# Mutations at the interface of a nanobody and a YtzC family protein

The surface that the nanobody covered on its target, a YtzC family protein from Bacillaceae, was built from helices and mixed charged, amide and hydrophobic side chains. All structures and mutational effects described here came from calculation, and none was measured experimentally.

Target sequence: MVATRESVDNIIQQANQCIENAEEQLDISNRNGYEINSEYSNVQRELANVENEIRKLMDSASHQQRDQLHRIHLVVTNYMNDMVLDHIQLNKYE

Starting nanobody: QVQLQESGGGLVQPGGSLRLSCAASGTGARLVDAGWYRQAPGKERELVASIIGSRYTDYAESVEGRFTISRDNVKNTLYLQMNSLKPEDTAMYYCRDGSTGSWGQGTQVTVSS

Residues were numbered sequentially along each chain, without an antibody numbering scheme. Every mutation was in the nanobody, and each candidate was compared with the template, the best design up to that point. The starting design had no reliable pose on the target.

## V32F + S54I + Y56F

This candidate enlarged V32 in CDR1 and removed the hydroxyls of S54 and Y56 in CDR2, none of which had assignable contacts. Predicted affinity was lower. The pose remained uncertain, so added hydrophobicity at these sites was not enough to define an interface.

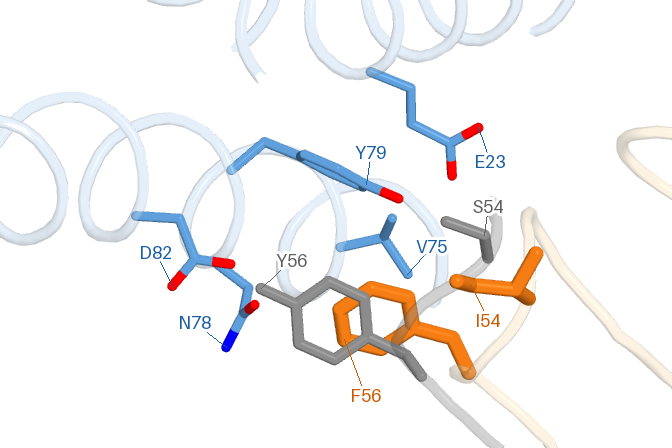
Y56F and S54I near target E23, V75, N78 and Y79, with old side chains in gray, new ones in orange and target residues in blue. Dashes in these pictures mark polar contacts in a single prediction; the text follows the consensus of the predictions, so the two can differ.

## V32F + D33Q + S54K

Here V32F was combined with a neutral amide at 33 and a positive charge at 54, again at sites without known partners. The calculation disfavored the set. No dependable pose emerged to explain why.

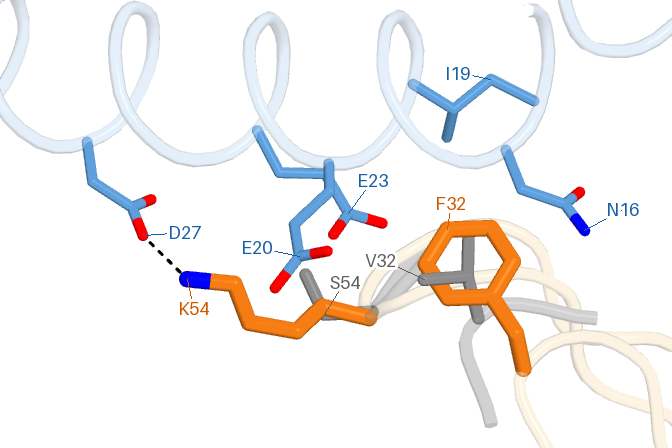
V32F and S54K with target N16, I19, E20, E23 and D27.

## D33R + S50N + Y56R

Arginines replaced D33 in CDR1 and Y56 in CDR2, and S50 became an amide, all in the still unplaced starting design. The combination was predicted to be harmful. The extra positive charge did not settle the pose, and the template was retained.

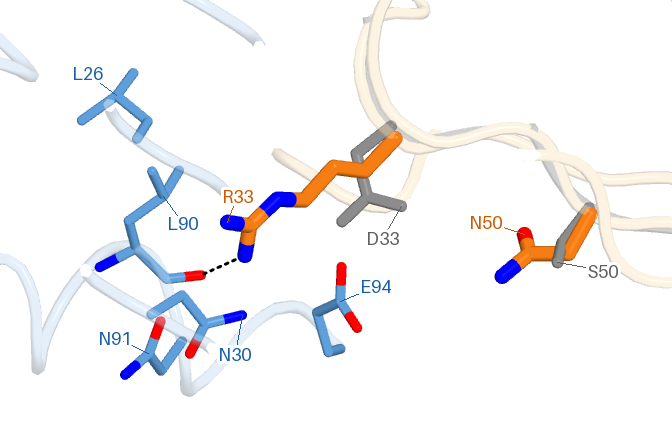
D33R and S50N near target L26, N30, L90, N91 and E94, with the old binder laid onto the new pose.

## V32F + D33F + G98E

Two adjacent CDR1 residues became phenylalanines, and G98 in CDR3 became glutamate; none had established contacts. Predicted affinity was far higher, and this candidate became the template.

A confident pose appeared. F32 packed against target N16, I19 and E20, and F33 against target R71 and I72. E98 formed a salt bridge with target R71 and hydrogen bonds, including a backbone one, with target Q68. The rings probably covered exposed isoleucines while the glutamate supplied a specific polar anchor. V32F had not sufficed in earlier combinations, and no single mutation could be credited.

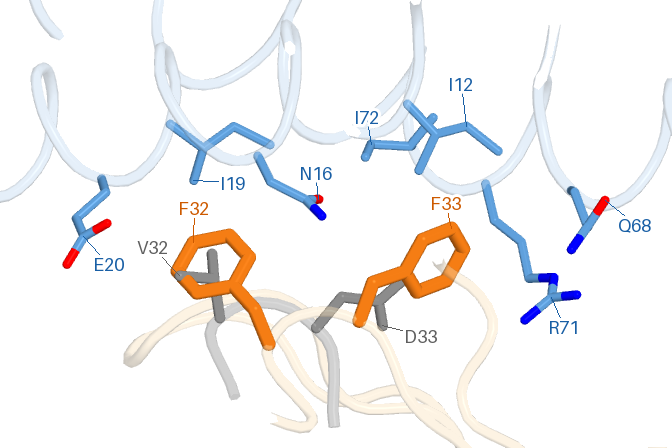
V32F and D33F among target I12, N16, I19, E20, Q68, R71 and I72.

## F32Y + S54R + R55P

In the template, F32 lay against target N16, I19 and E20, and S54 hydrogen-bonded to target E23. R55 paired with target D27 and rested on target Y79. Replacing the three was strongly disfavored by the calculation, and the pose became unreliable. A hydroxyl may have been unwelcome at 32, or proline may have distorted CDR2 while removing its salt bridge.

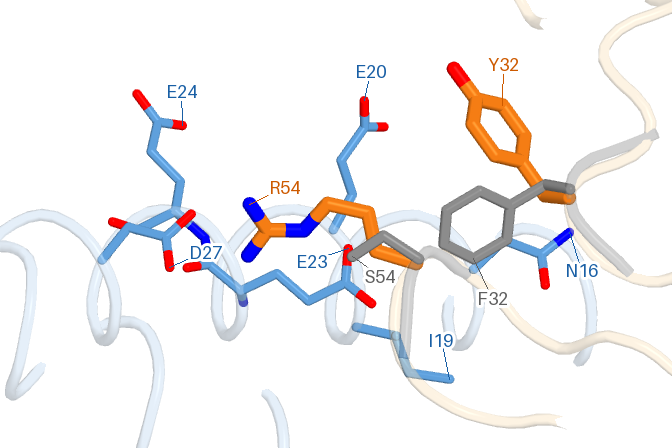
F32Y and S54R near target N16, I19, E20, E23 and D27, with the variant laid onto the earlier pose.

## R30Q + Y56K + S99R

These mutations reached all three loops. R30 had formed a salt bridge with target E20, Y56 had packed against target V75, N78 and Y79, and S99 had hydrogen-bonded to target N16. Predicted affinity fell sharply, and no trustworthy pose remained. Plausible causes included the lost charge pair, a lysine on a largely nonpolar patch and crowding at 99.

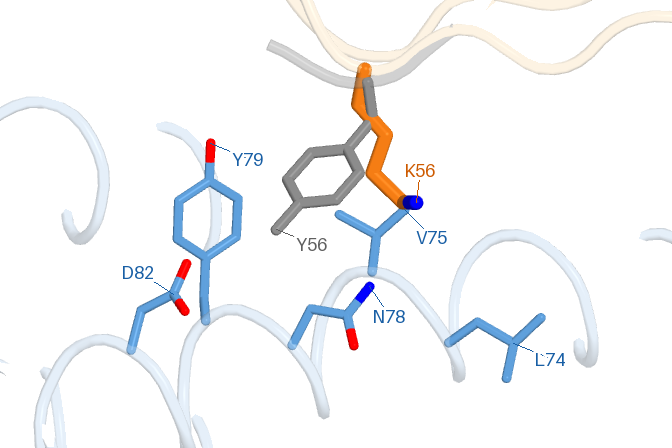
Y56K beside target L74, V75, N78, Y79 and D82, with the variant laid onto the earlier pose.

## R30E + F33L + I52L

The charge of R30, the partner of target E20, was reversed. Leucines replaced F33, which touched target R71 and I72, and I52, which touched those two and V75. The set was predicted to be very harmful and could not be placed with confidence. Repulsion from target E20 was a likely contributor, though the leucines may also have fitted poorly despite remaining hydrophobic.

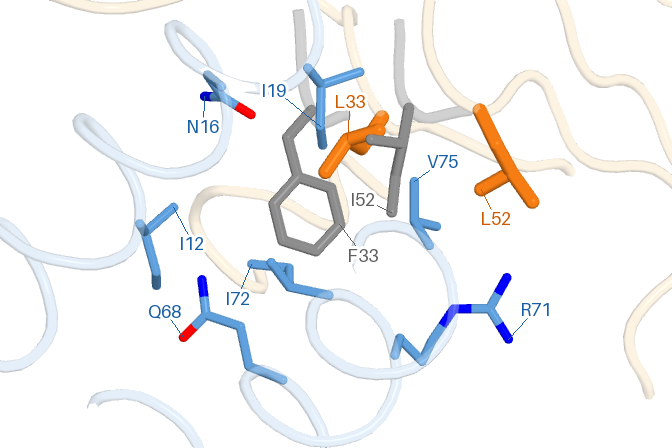
F33L and I52L with target I12, Q68, R71, I72 and V75.

## F32Y + G53R + R55V

F32, on the target patch around I19, gained a hydroxyl. G53, which only grazed target E23, became arginine, and valine replaced R55, the partner of target D27 and Y79. The calculation strongly disfavored this candidate and gave no firm pose. There may have been little room at 53, although the two positions shared with F32Y + S54R + R55P were equally suspect.

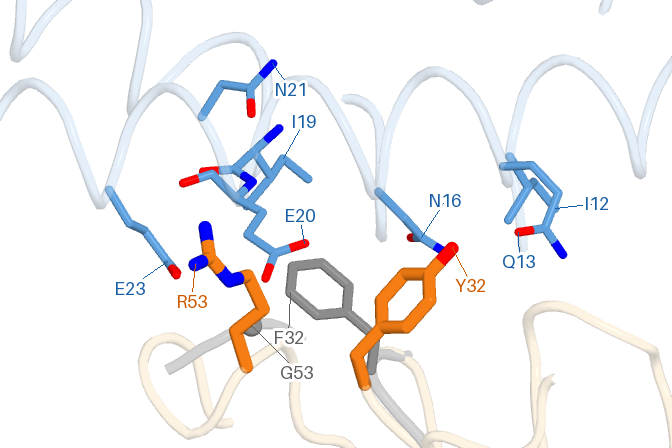
F32Y and G53R near target N16, I19, E20 and E23, with the variant laid onto the earlier pose.

## F32R + R55I + E98D

This candidate put a charge in place of the F32 ring near target I19, removed the R55 side chain that paired with target D27, and shortened E98, which engaged target Q68 and R71. Predicted affinity was much lower, with no credible pose. Arginine presumably covered the isoleucine poorly, and aspartate, one carbon shorter than glutamate, may not have reached both partners.

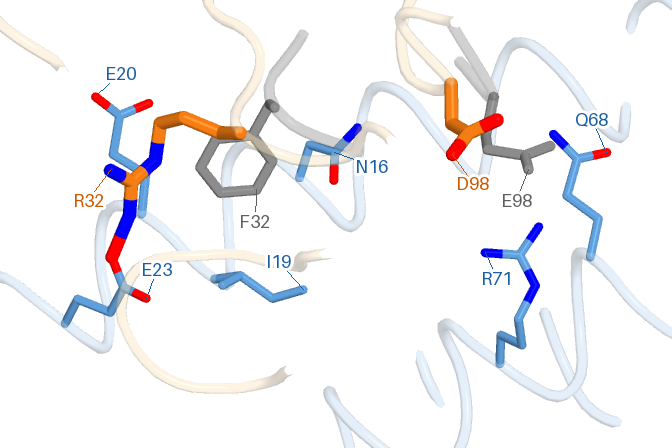
F32R and E98D with target N16, I19, E20, Q68 and R71.

## D58S + T100G

Neither D58 in CDR2 nor T100 in CDR3 made persistent contact with the target. Shrinking both was predicted to be helpful, and the pair was carried forward into the template. The new residues made no lasting contacts either, so the gain had no direct explanation; altered charge or loop flexibility was possible.

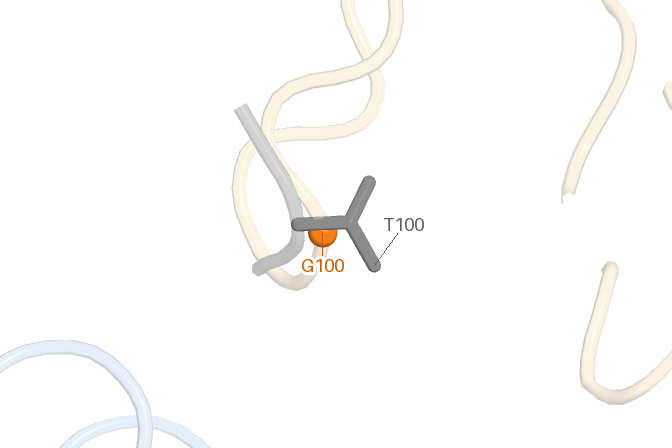
T100G, with no target residue close enough to be drawn.

## R30S + F33T + S54Y

R30 had paired with target E20, and S54 had hydrogen-bonded to target E23. In the updated template, F33 spanned target I12, Q68, R71 and I72. Predicted affinity dropped when the three were replaced.

S30 had no stable partner. T33 kept only target I12 and added a hydrogen bond to target N16, while Y54 packed against target E20 and E23. Elsewhere, R55 gained salt bridges with target E23 and D82, and S99 touched target I12, but the hydrogen bonds from S50 to target R71 and from S99 to target N16 disappeared. The new contacts apparently did not make up for these losses.

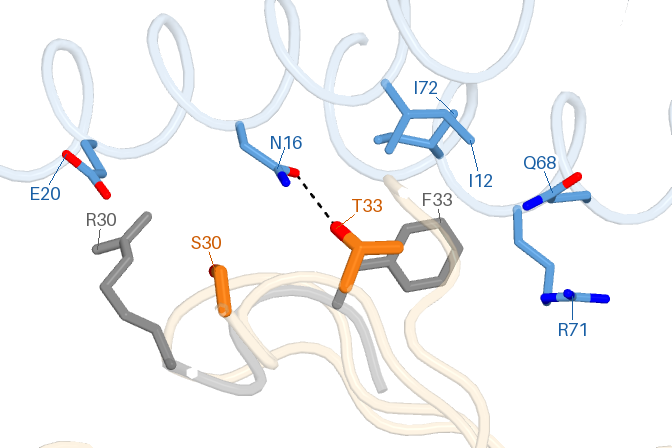
F33T and R30S with target I12, N16, E20, Q68, R71 and I72.

## F33M + I52R

F33 and I52 both packed against target R71 and I72, with F33 also reaching target I12 and Q68, and I52 target V75. Methionine and arginine in their places were predicted to be highly harmful, and the pose was no longer reliable. Arginine at 52 would have brought positive charge beside target R71 and onto hydrophobic surface, while flexible methionine may have been a poor substitute for a ring.

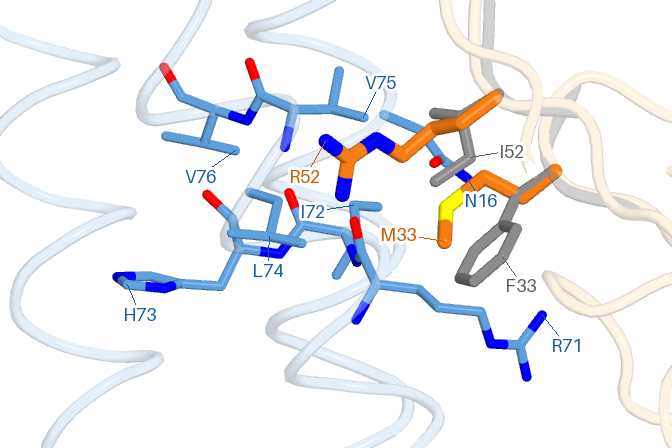
I52R and F33M near target N16, R71, I72 and V75, with the variant laid onto the earlier pose.

## F32M + G53T + Y56I

Two aromatics were exchanged: F32, against target N16, I19 and E20, and Y56, which lay on target V75, N78 and Y79 and hydrogen-bonded to target D82. G53, at the edge of target E23, became threonine. The calculation heavily disfavored the result and left its placement uncertain. Hydrophobicity without the flat rings may have been insufficient, or branching at 53 may have strained the loop.

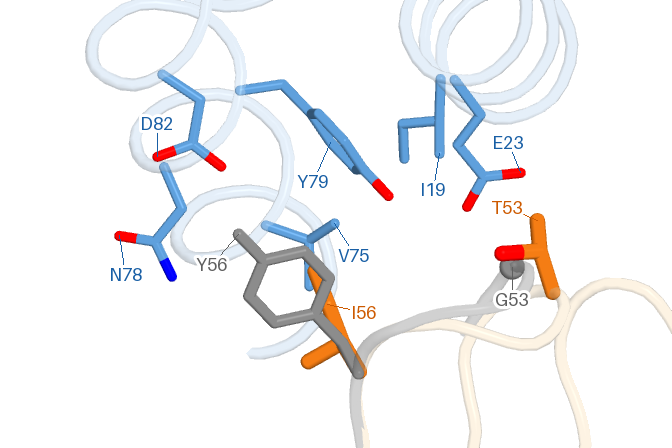
Y56I and G53T near target E23, V75, N78, Y79 and D82, with the variant laid onto the earlier pose.

## S54R + R55W + R96L

S54 had hydrogen-bonded to target E23, R55 by this stage packed against target L26 and Y79, and R96 in CDR3 only brushed target Q64 and Q68. With all three mutated, predicted affinity was higher, and the candidate became the template.

R54 kept the backbone hydrogen bond to target E23, both R54 and W55 packed against that residue, and L96 had no lasting contact. Fuller coverage of the glutamate may have helped, as may removing a positive charge from the target's Q68 and R71 region. Neither arginine at 55 nor serine at 54 was evidently essential.

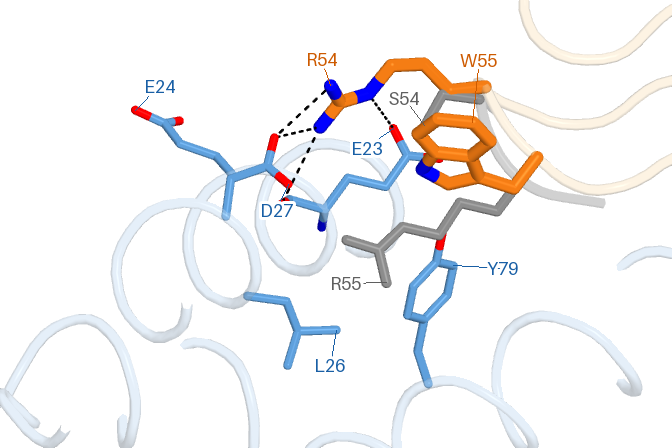
R55W and S54R with target E23, E24, L26, D27 and Y79.

## R30N + F33N + Y56F

Asparagines replaced R30, the partner of target E20, and F33, which covered target I12, Q68, R71 and I72. Y56, on target V75, N78 and Y79, lost its hydroxyl. A large decrease in predicted affinity followed.

N30 made no steady contact, and N33 offered only a hydrogen bond to target N16. S50 lost its bond to target R71, and W55 left target E23. Because F56 preserved the tyrosine's packing, the CDR1 mutations were the likelier cause.

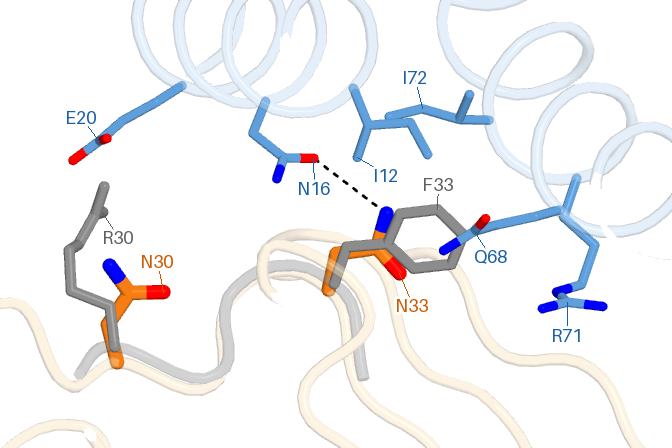
F33N and R30N with target I12, N16, E20, Q68, R71 and I72.

## G53N + R54Y + W55Y

All three CDR2 residues had faced target E23: G53 marginally, R54 through packing and a backbone hydrogen bond, and W55 through packing. Their replacement was strongly disfavored by the calculation.

N53 hydrogen-bonded to target Y79, but Y54 had no stable contact and Y55 only skimmed target E23 and Y79. S50 took over from I52 in packing against target R71. The loop probably shifted and lost its hold on target E23.

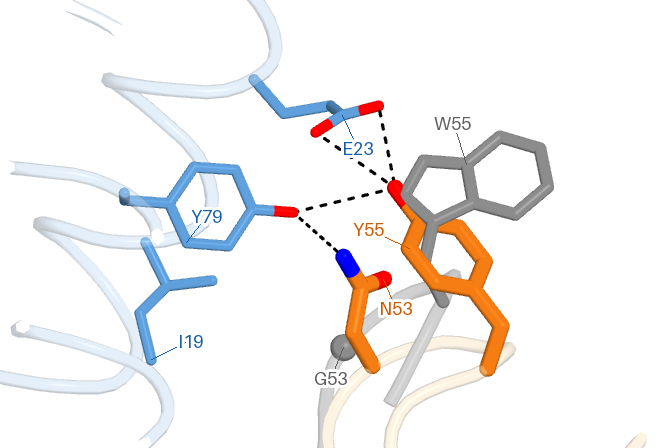
W55Y and G53N with target I19, E23 and Y79.

## The best design

The best design was the template completed by S54R + R55W + R96L, which also carried V32F + D33F + G98E and D58S + T100G. Its interface was modelled with confidence, and its predicted affinity was far above that of the start.

Final sequence: QVQLQESGGGLVQPGGSLRLSCAASGTGARLFFAGWYRQAPGKERELVASIIGRWYTSYAESVEGRFTISRDNVKNTLYLQMNSLKPEDTAMYYCLDESGGSWGQGTQVTVSS

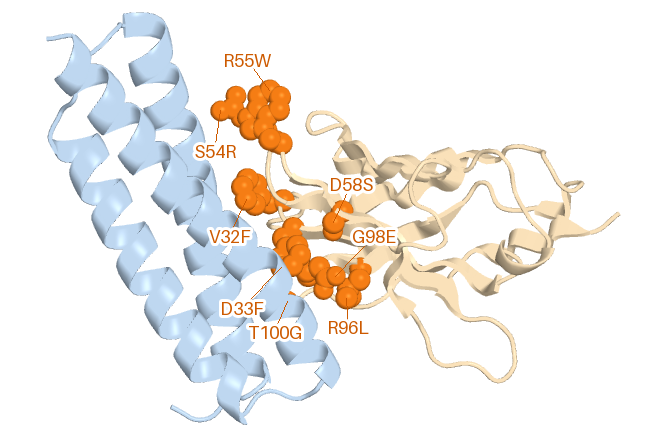
The final complex, with the target in pale blue, the binder in pale orange and side chains that differ from the start as orange spheres.

## What the predictions favored on this target

The predictions favored hydrophobic coverage of the target's aliphatic side chains: binder F32 on I19, F33 on I12 and I72, I52 on I72 and V75, and an aromatic at 56 on V75, N78 and Y79. Polar partners surrounded this core. Target R71 received a salt bridge from binder E98, hydrogen bonds from S50 and framework Y37, and packing from framework L47. Binder E98 also bonded to target Q68, R30 paired with target E20, and S99 bonded to target Q13 and N16. Large residues at binder 54 and 55, arginine and tryptophan, covered target E23.

Candidates were disfavored when they replaced either CDR1 phenylalanine, removed the positive charge at binder 30, enlarged G53, shortened E98, or put positive charges at 52 or 56. Since mutations always came in groups, these were patterns to avoid, with the cost of each individual change left unresolved.